# Mutating a nanobody against a DUF1643 protein

The target is a bacterial DUF1643 domain-containing protein, and the sequence here may be just one domain of it.

Target: MYRDAVISPCSRYRYSLTRKWGDGPQVLFVMLNPSTADATTDDRTIGRCISFADSWGFGSLVVGNLFAFRTPSPAELMSADEPVGPENDHWLEKLGEQASLTVAAWGNAGSYLGRAALVSPRLVRPHFLRLTSAGQPSHPLYVSGDTRPTPWEPQ

Starting nanobody: QVQLVESGGGLVQAGGSLRLSCVVSGSISNVPGEGWYRQAPGKQRELVAAIPLEGFPYYVDSVKGRFTISKDNAKKTVYLQMNSLKPEDTADYFCNLVLSRLGRDQVWGQGTQVTVSS

Backbone model:
């Protein structure tokens, strides 16, 4: 399996994470923020995304985020001075242009600093797994493993 | 057991067209991907086109704009429409069902030969 990540020189931001295990198209997941996964290490969320992508016939995934700031803690994210990261919007655009399908999966916290509203209209071929009652795309760990992506027309 | 039978190959002049068909027989459910691969003499088998469970058809750069993959679920058939054929497209073409790329769980047909003369 091919593994890569784009991490800022200061190590505080992860702009992309790539996994490739086969031929064929690539799916982009856009989540809230990076936790502990890096170029060589997966967490539960990345493992789940790989399982989803494989079950949909993809051989590759890339992960982007609303906020590039690396933390497992929502409280740390909300207290960070620059949680988005200076290169994050550029990376989100680049990743979206390369992917065959985009899955938004950032949860309700995506409304923080208006990020979901700023990013959603710029996603290429956006989809969701499930919408929360607040209308936000659910995190991958909160939906069943046989879930299929649904085309999304965010406001 | 699932079986794949390709047809539609043959000899064609450069610039011509062919339509490949792949009939799927047997019991299958929830097949996440259908695709076409090709293998030229002395080369490795390469992906040509794929339909994932969700999303748009995928094509390798060398065939974009010339080839079209489609399927007819009622007939359990996958098609590859090949237009503007080039001698470089000469190969054995294989239909493929992908159950899991990660688990290497795939079903292959026996192939159909396409020869494009210059």
């Amino acid at each position: 399996m091919y593994r890569d990540a784009v991490i800022s020189p200061c190590s505080r931001y992860r702009y992309s994470l790539t996994r490739k295990w086969g031929d064929g198209p690539q799916v982009l997941f856009v989540m809230l923020n990076p936790s502990t996964a890096d170029a060589t290490t997966d967490d539960r969320t990345i493992g789940r995304c790989i399982s989803f992508a494989d079950s949909w016939g993809f051989g590759s995934l890339v992960v982007g985020n609303l906020f590039a700031f690396r933390t497992p803690s929502p409280a740390e994210l909300m207290s960070a001075d620059e949680p988005v990261g200076p290169e994050n919007d550029h990376w989100l655009e680049k990743l979206g242009e390369q992917a065959s399908l985009t899955v938004a999966a950032w949860g309700n916290a995506g409304s923080y600093l208006g990020r979901a509203a700023l990013v959603s209209p710029r996603l290429v071929r956006p989809h969701f797994l499930r919408l929360t009652s607040a209308g936000q795309p659910s995190h991958p760990l909160y939906v069943s493993g046989d879930t299929r992506p649904t085309p999304w027309e965010p406001q | 057991q699932v079986q794949l039978v390709e047809s539609g190959g043959g000899l064609v002049q450069a610039g011509g067209s062919l339509r490949l068909s792949c009939v799927v027989s047997g019991s299958i459910s929830n097949v996440p991907g259908e695709g076409w691969y090709r293998q030229a003499p002395g080369k490795q088998r390469e992906l040509v086109a794929a339909i994932p469970l969700e999303g748009f058809p995928y094509y390798v750069d060398s065939v974009k704009g010339r080839f079209t993959i489609s399927k007819d679920n009622a007939k359990k058939t996958v098609y590859l429409q090949m237009n503007s054929l080039k001698p470089e497209d000469t190969a054995d073409y294989f239909c493929n069902l992908v159950l899991s790329r990660l688990g290497r769980d795939q079903v292959w047909g026996q192939g159909t030969q396409v020869t494009v003369s210059s």

The site combines a helical stretch around Asp54 and Trp56 with loops bearing Trp21 to Pro25, Gly57, Phe58 and Arg148. Numbering is sequential along each chain and follows no antibody scheme.

All structures and outcomes here come from computation, with nothing measured at the bench. Each candidate adds nanobody mutations to the reference, the best design so far, and is compared with it.

## Candidate 1: G55F

Gly55, in CDR2, only grazes target Leu101. With phenylalanine here, predicted affinity falls. The ring finds no steady partner, and neighboring nanobody Glu54 loses its salt bridge to target Arg148. The bulk may disturb the loop while offering little in return.

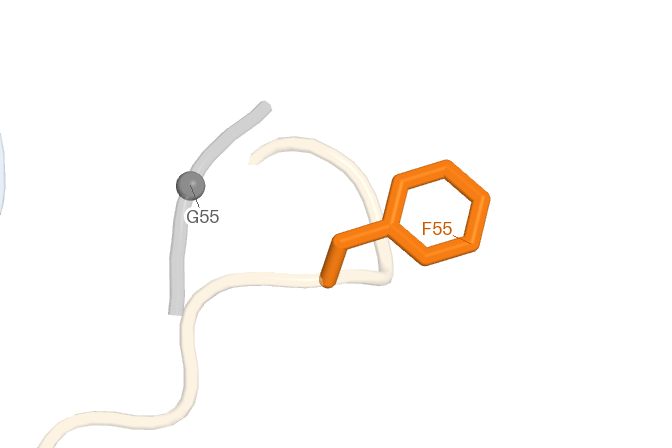
G55F with no target residue near enough to draw; close-ups show old side chains gray, new ones orange and target residues blue. Only one of the repeated predictions is pictured each time, with dashes for its possible hydrogen bonds; a bond that most other predictions lack is treated as absent in the text.

## Candidate 2: P52L and L102F

Pro52, in CDR2, rests against target Pro25, Gly57 and Phe58. Leu102, in CDR3, contacts target Trp21 and Asp54, and its backbone hydrogen-bonds to that aspartate. The pair scores far below the reference. No reliable binding arrangement emerges, and neither mutation can be blamed separately.

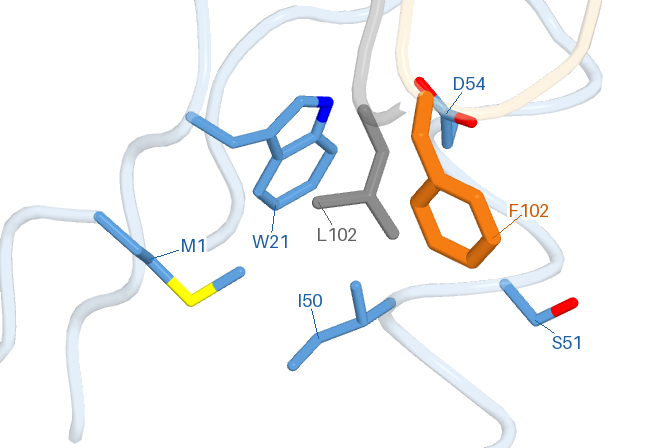
L102F beside target Trp21, Ile50 and Asp54.

## Candidate 3: S100H and L102P

Nanobody Ser100 and the Leu102 backbone both hydrogen-bond to target Asp54. Predicted affinity decreases sharply, and the complex cannot be modelled with confidence. Proline lacks a backbone NH and histidine is much larger than serine, so either could disrupt these bonds.

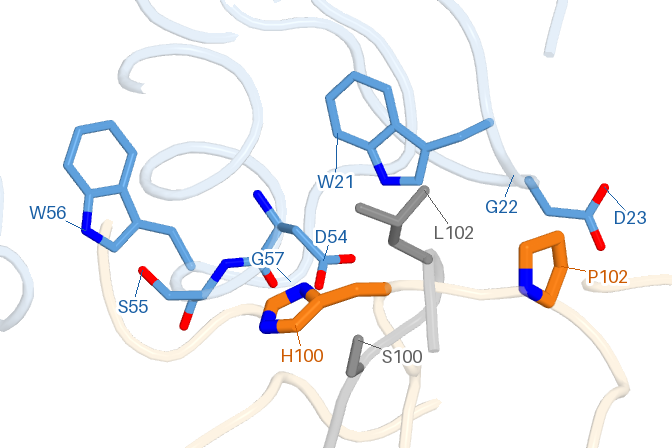
S100H and L102P overlaid on the reference pose, near target Trp21 and Asp54.

## Candidate 4: E34M

Glu34, in CDR1, has no steady contact with the target. This candidate outperforms the reference in silico and replaces it.

Met34 makes no steady contact either. Nanobody Ala50 now meets target Pro25, while nanobody Glu54 trades Arg148 for target Leu101 and His127. The contacts give no clear explanation, though removing a negative charge might help near a site containing two aspartates.

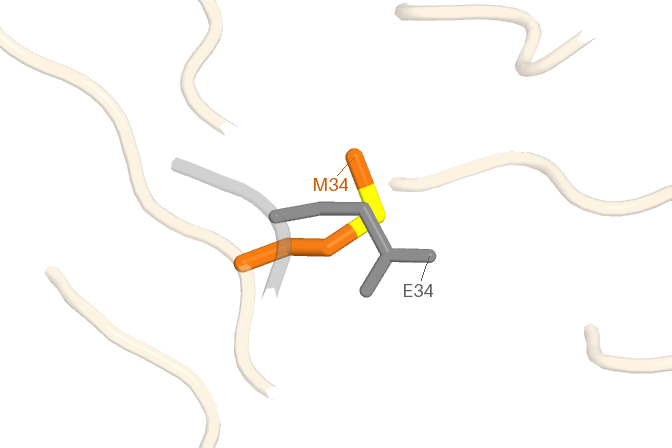
E34M, with no target residue near enough to draw.

## Candidate 5: G103Q

Gly103, in CDR3, just brushes target Asp54. Glutamine scores far below the reference, with no dependable pose. Glycine permits unusual backbone angles, which the loop may need in this particular sequence.

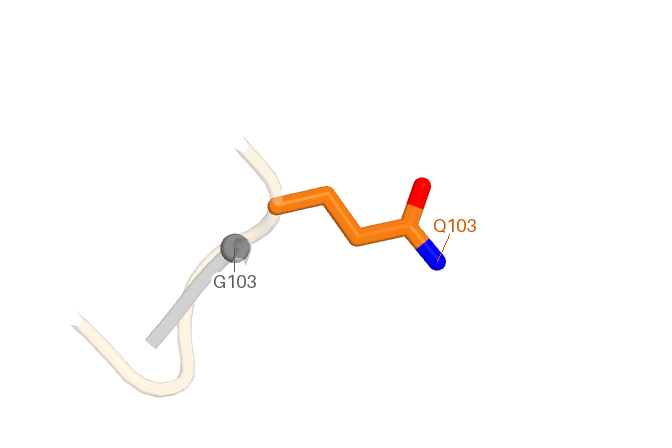
G103Q, with no target residue near enough to draw.

## Candidate 6: P52L and G103Q

In the reference, Pro52 leans on target Phe58 and Gly103 skims target Asp54. Mutating both makes predicted affinity fall steeply. The placement is again uncertain, so Leu52 evidently does not compensate for the glutamine.

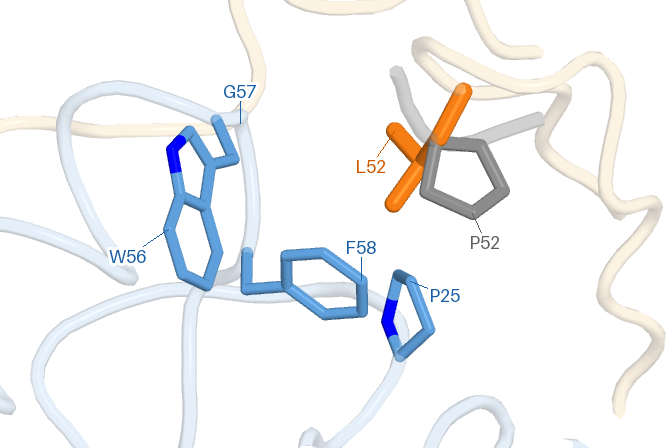
P52L near target Pro25, Gly57 and Phe58.

## Candidate 7: L53V

Leu53, in CDR2, lies against target Trp56 and Arg148. The valine version underperforms badly in silico and yields no trustworthy complex. Valine is shorter and branches next to the backbone, so it may be unable to span both partners.

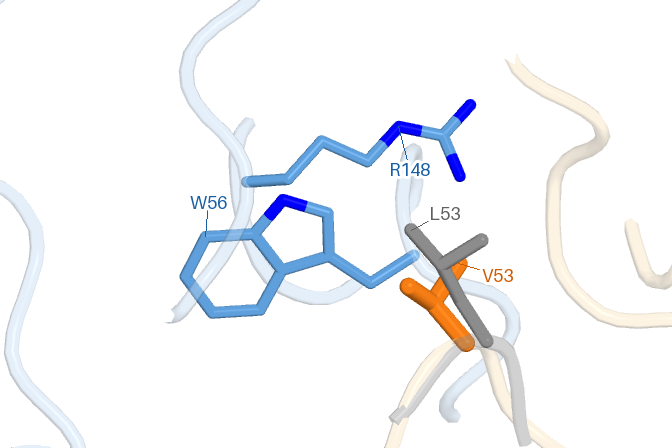
L53V beside target Trp56 and Arg148.

## Candidate 8: G33N and L102D

Gly33, in CDR1, makes glancing contact with target Trp56, while Leu102 sits against target Trp21 and Asp54. Predicted affinity decreases greatly, and no convincing pose is found. A carboxylate beside Asp54 would plausibly be repelled, although the asparagine may also contribute.

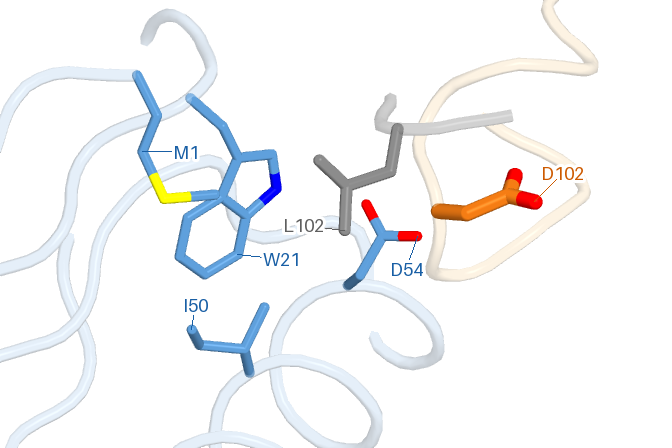
L102D overlaid on the reference pose, near target Trp21 and Asp54.

## Candidate 9: V98I

Val98, in CDR3, presses against target Gly57. Isoleucine scores far below the reference and leaves the binding mode unresolved. Packing against a glycine means packing against backbone, perhaps with no room for another carbon.

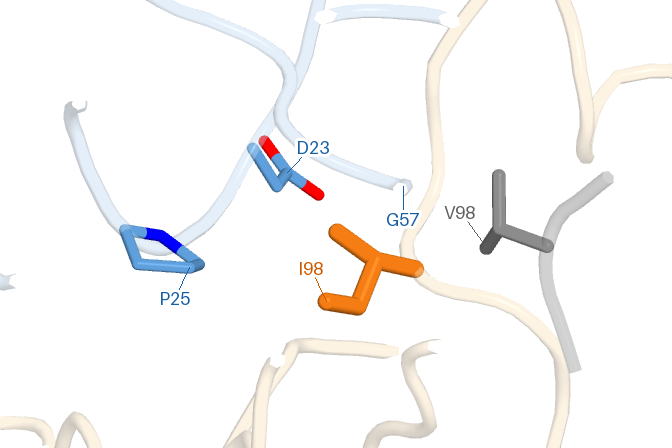
V98I overlaid on the reference pose, near target Asp23, Pro25 and Gly57.

## Candidate 10: L53Y and Y58F

Leu53 touches target Trp56 and Arg148, and nanobody Tyr58 covers target Gly24 and Pro25. Together these CDR2 mutations underperform by a wide margin in silico. Without a reliable model, the added bulk at 53 cannot be separated from the missing hydroxyl at 58.

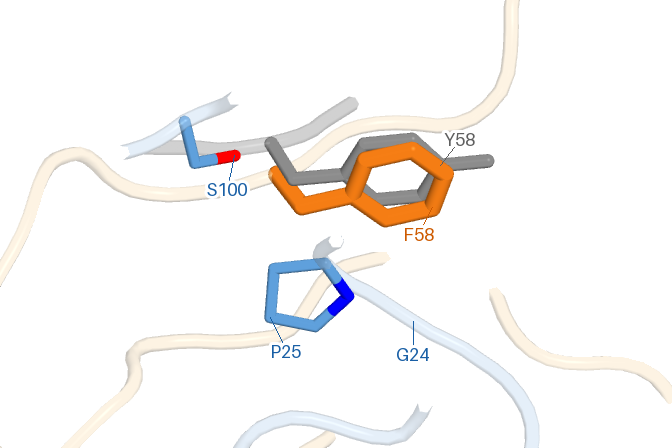
Y58F near target Gly24, Pro25 and Ser100.

## Candidate 11: P52I and L102F

Pro52 contacts target Phe58, and Leu102 contacts target Trp21 and Asp54. Predicted affinity falls heavily, with no credible arrangement. Phe102 also appeared in candidate 2, which suggests the ring fits poorly, but both candidates alter position 52 too.

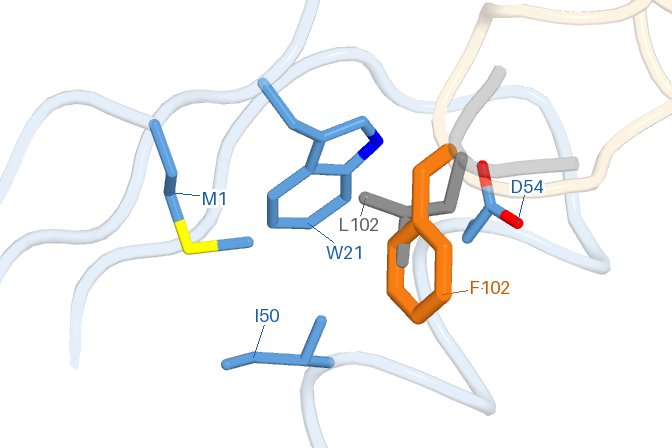
L102F among target Met1, Trp21, Ile50 and Asp54.

## Candidate 12: L102S

Leu102, which lies against target Trp21 and Asp54, is now mutated alone. Serine scores far below the reference, and the pose becomes unreliable. Serine retains the backbone NH, so the loss probably reflects missing nonpolar packing.

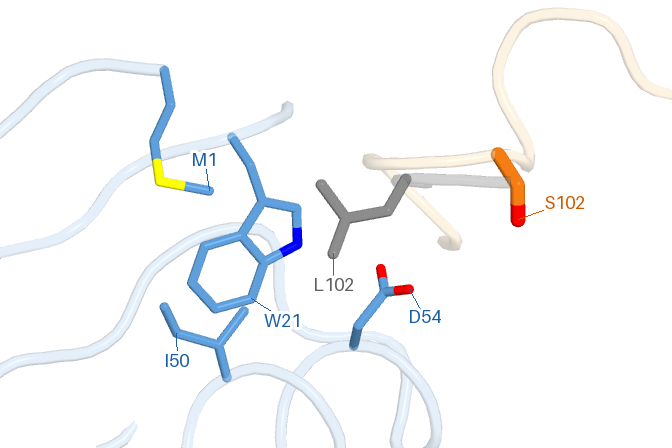
L102S near target Met1, Trp21, Ile50 and Asp54.

## Candidate 13: F56L and G103Q

Nanobody Phe56, in CDR2, contacts target Ser100, Val124 and Arg125, with a backbone hydrogen bond to the serine. Gly103 lightly touches target Asp54. Predicted affinity rises, and this becomes the reference.

Leu56 gives up Val124 but adds a second hydrogen bond to target Ser100. Gln103 packs against Asp54 and bonds to its backbone, and nanobody Leu53 gains a backbone bond with target Trp56. G103Q alone was very costly on the same reference, so its effect depends on context. The smaller residue at 56 may let the nanobody settle in a way that accommodates glutamine.

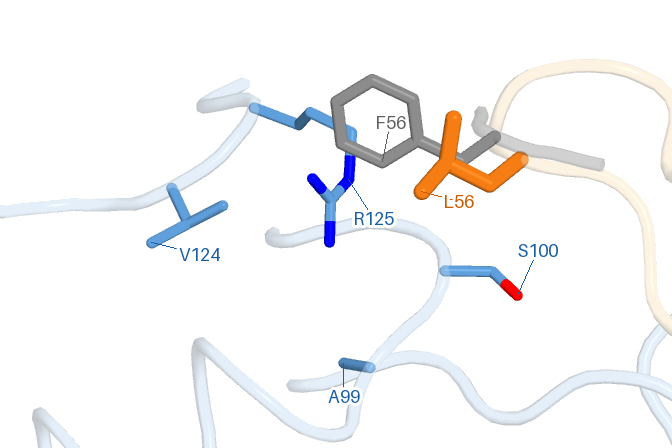
F56L beside target Ser100, Val124 and Arg125.

## Candidate 14: I28L and P52L

Ile28, in CDR1, has no steady target partner, while Pro52 meets target Pro25 and Phe58. Predicted affinity is essentially unchanged, and the reference stays.

Leu28 remains out of contact, and Leu52 additionally reaches target Gly57. As the pose shifts, nanobody Tyr37 gains a hydrogen bond to target Asp23, but Leu53 loses its bond with target Trp56. Gains and losses seem to cancel.

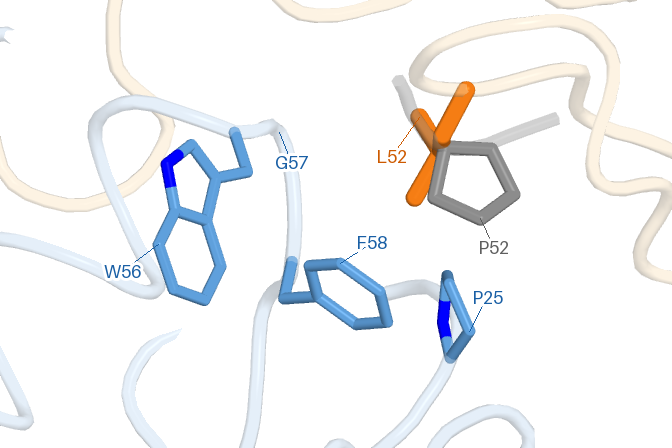
P52L against target Pro25, Gly57 and Phe58.

## Candidate 15: G33R and P52L

Gly33 grazes target Trp56 and Gly57, and Pro52 rests on target Pro25 and Phe58. The combination scores above the reference and takes its place.

Arg33 hydrogen-bonds to the backbone of target Asp23 and lies against Gly57, which Leu52 also reaches. The pose moves, letting nanobody Asn30 bond to target Arg148 and Tyr37 to Asp23, while Leu56 loses its bonds to target Ser100. Arginine's reach and positive charge plausibly suit this acidic neighborhood, though it is never tested without Leu52.

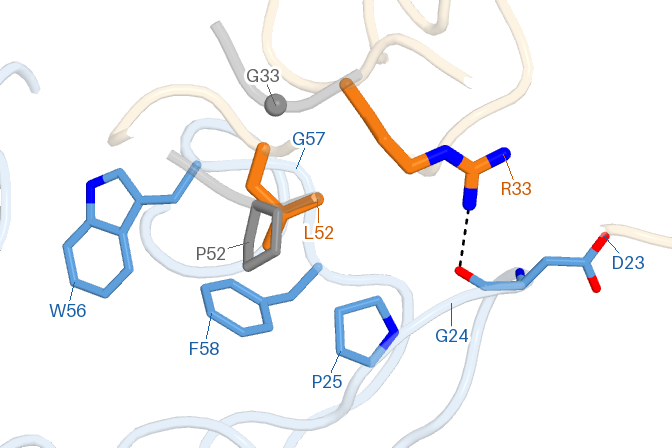
G33R and P52L near target Asp23, Pro25, Gly57 and Phe58.

## Candidate 16: L52F and Y58I

Leu52 sits on target Pro25, Gly57 and Phe58, and nanobody Tyr58 on target Gly24 and Pro25. Predicted affinity decreases, so the reference is kept.

Both new residues keep those partners, but nanobody Asn30 and Leu53 lose contact with target Arg148. The altered shapes may nudge the nanobody away from that arginine.

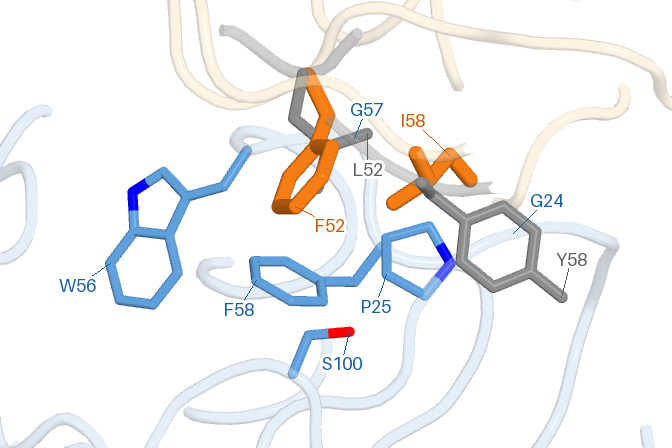
L52F and Y58I near target Gly24, Pro25, Gly57 and Phe58.

## What this target wants from a binder

The best design is candidate 15, carrying G33R, E34M, P52L, F56L and G103Q. It scores far above the starting nanobody, with a confidently predicted interface.

Final nanobody: QVQLVESGGGLVQAGGSLRLSCVVSGSISNVPRMGWYRQAPGKQRELVAAILLEGLPYYVDSVKGRFTISKDNAKKTVYLQMNSLKPEDTADYFCNLVLSRLQRDQVWGQGTQVTVSS

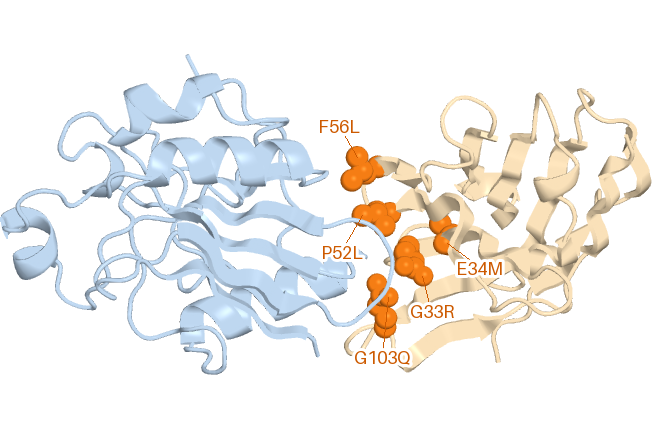
The final complex, with the target pale blue, the nanobody pale orange and mutated side chains as orange spheres.

The predictions favor a CDR3 that surrounds target Asp54 with hydrogen bonds, from nanobody Ser100 and the backbones of Arg101, Leu102 and Gln103. Leucine is preferred at 102, packing against target Met1 and Trp21, and valine at 98.

In CDR2, they favor leucine at 53 against target Trp56 and Arg148, leucine or proline at 52, and tyrosine at 58 over target Gly24 and Pro25. Nanobody Asn30 and Glu54 supply polar partners for Arg148, as Arg33 and Tyr37 do for target Asp23. Methionine is preferred to glutamate at 34.

The models argue against a ring at nanobody position 55, a shorter side chain at 53, a larger one at 98 and a small polar one at 102. Gln103 is favored only alongside Leu56, and Arg33 is supported only alongside Leu52, so each pair is best carried together.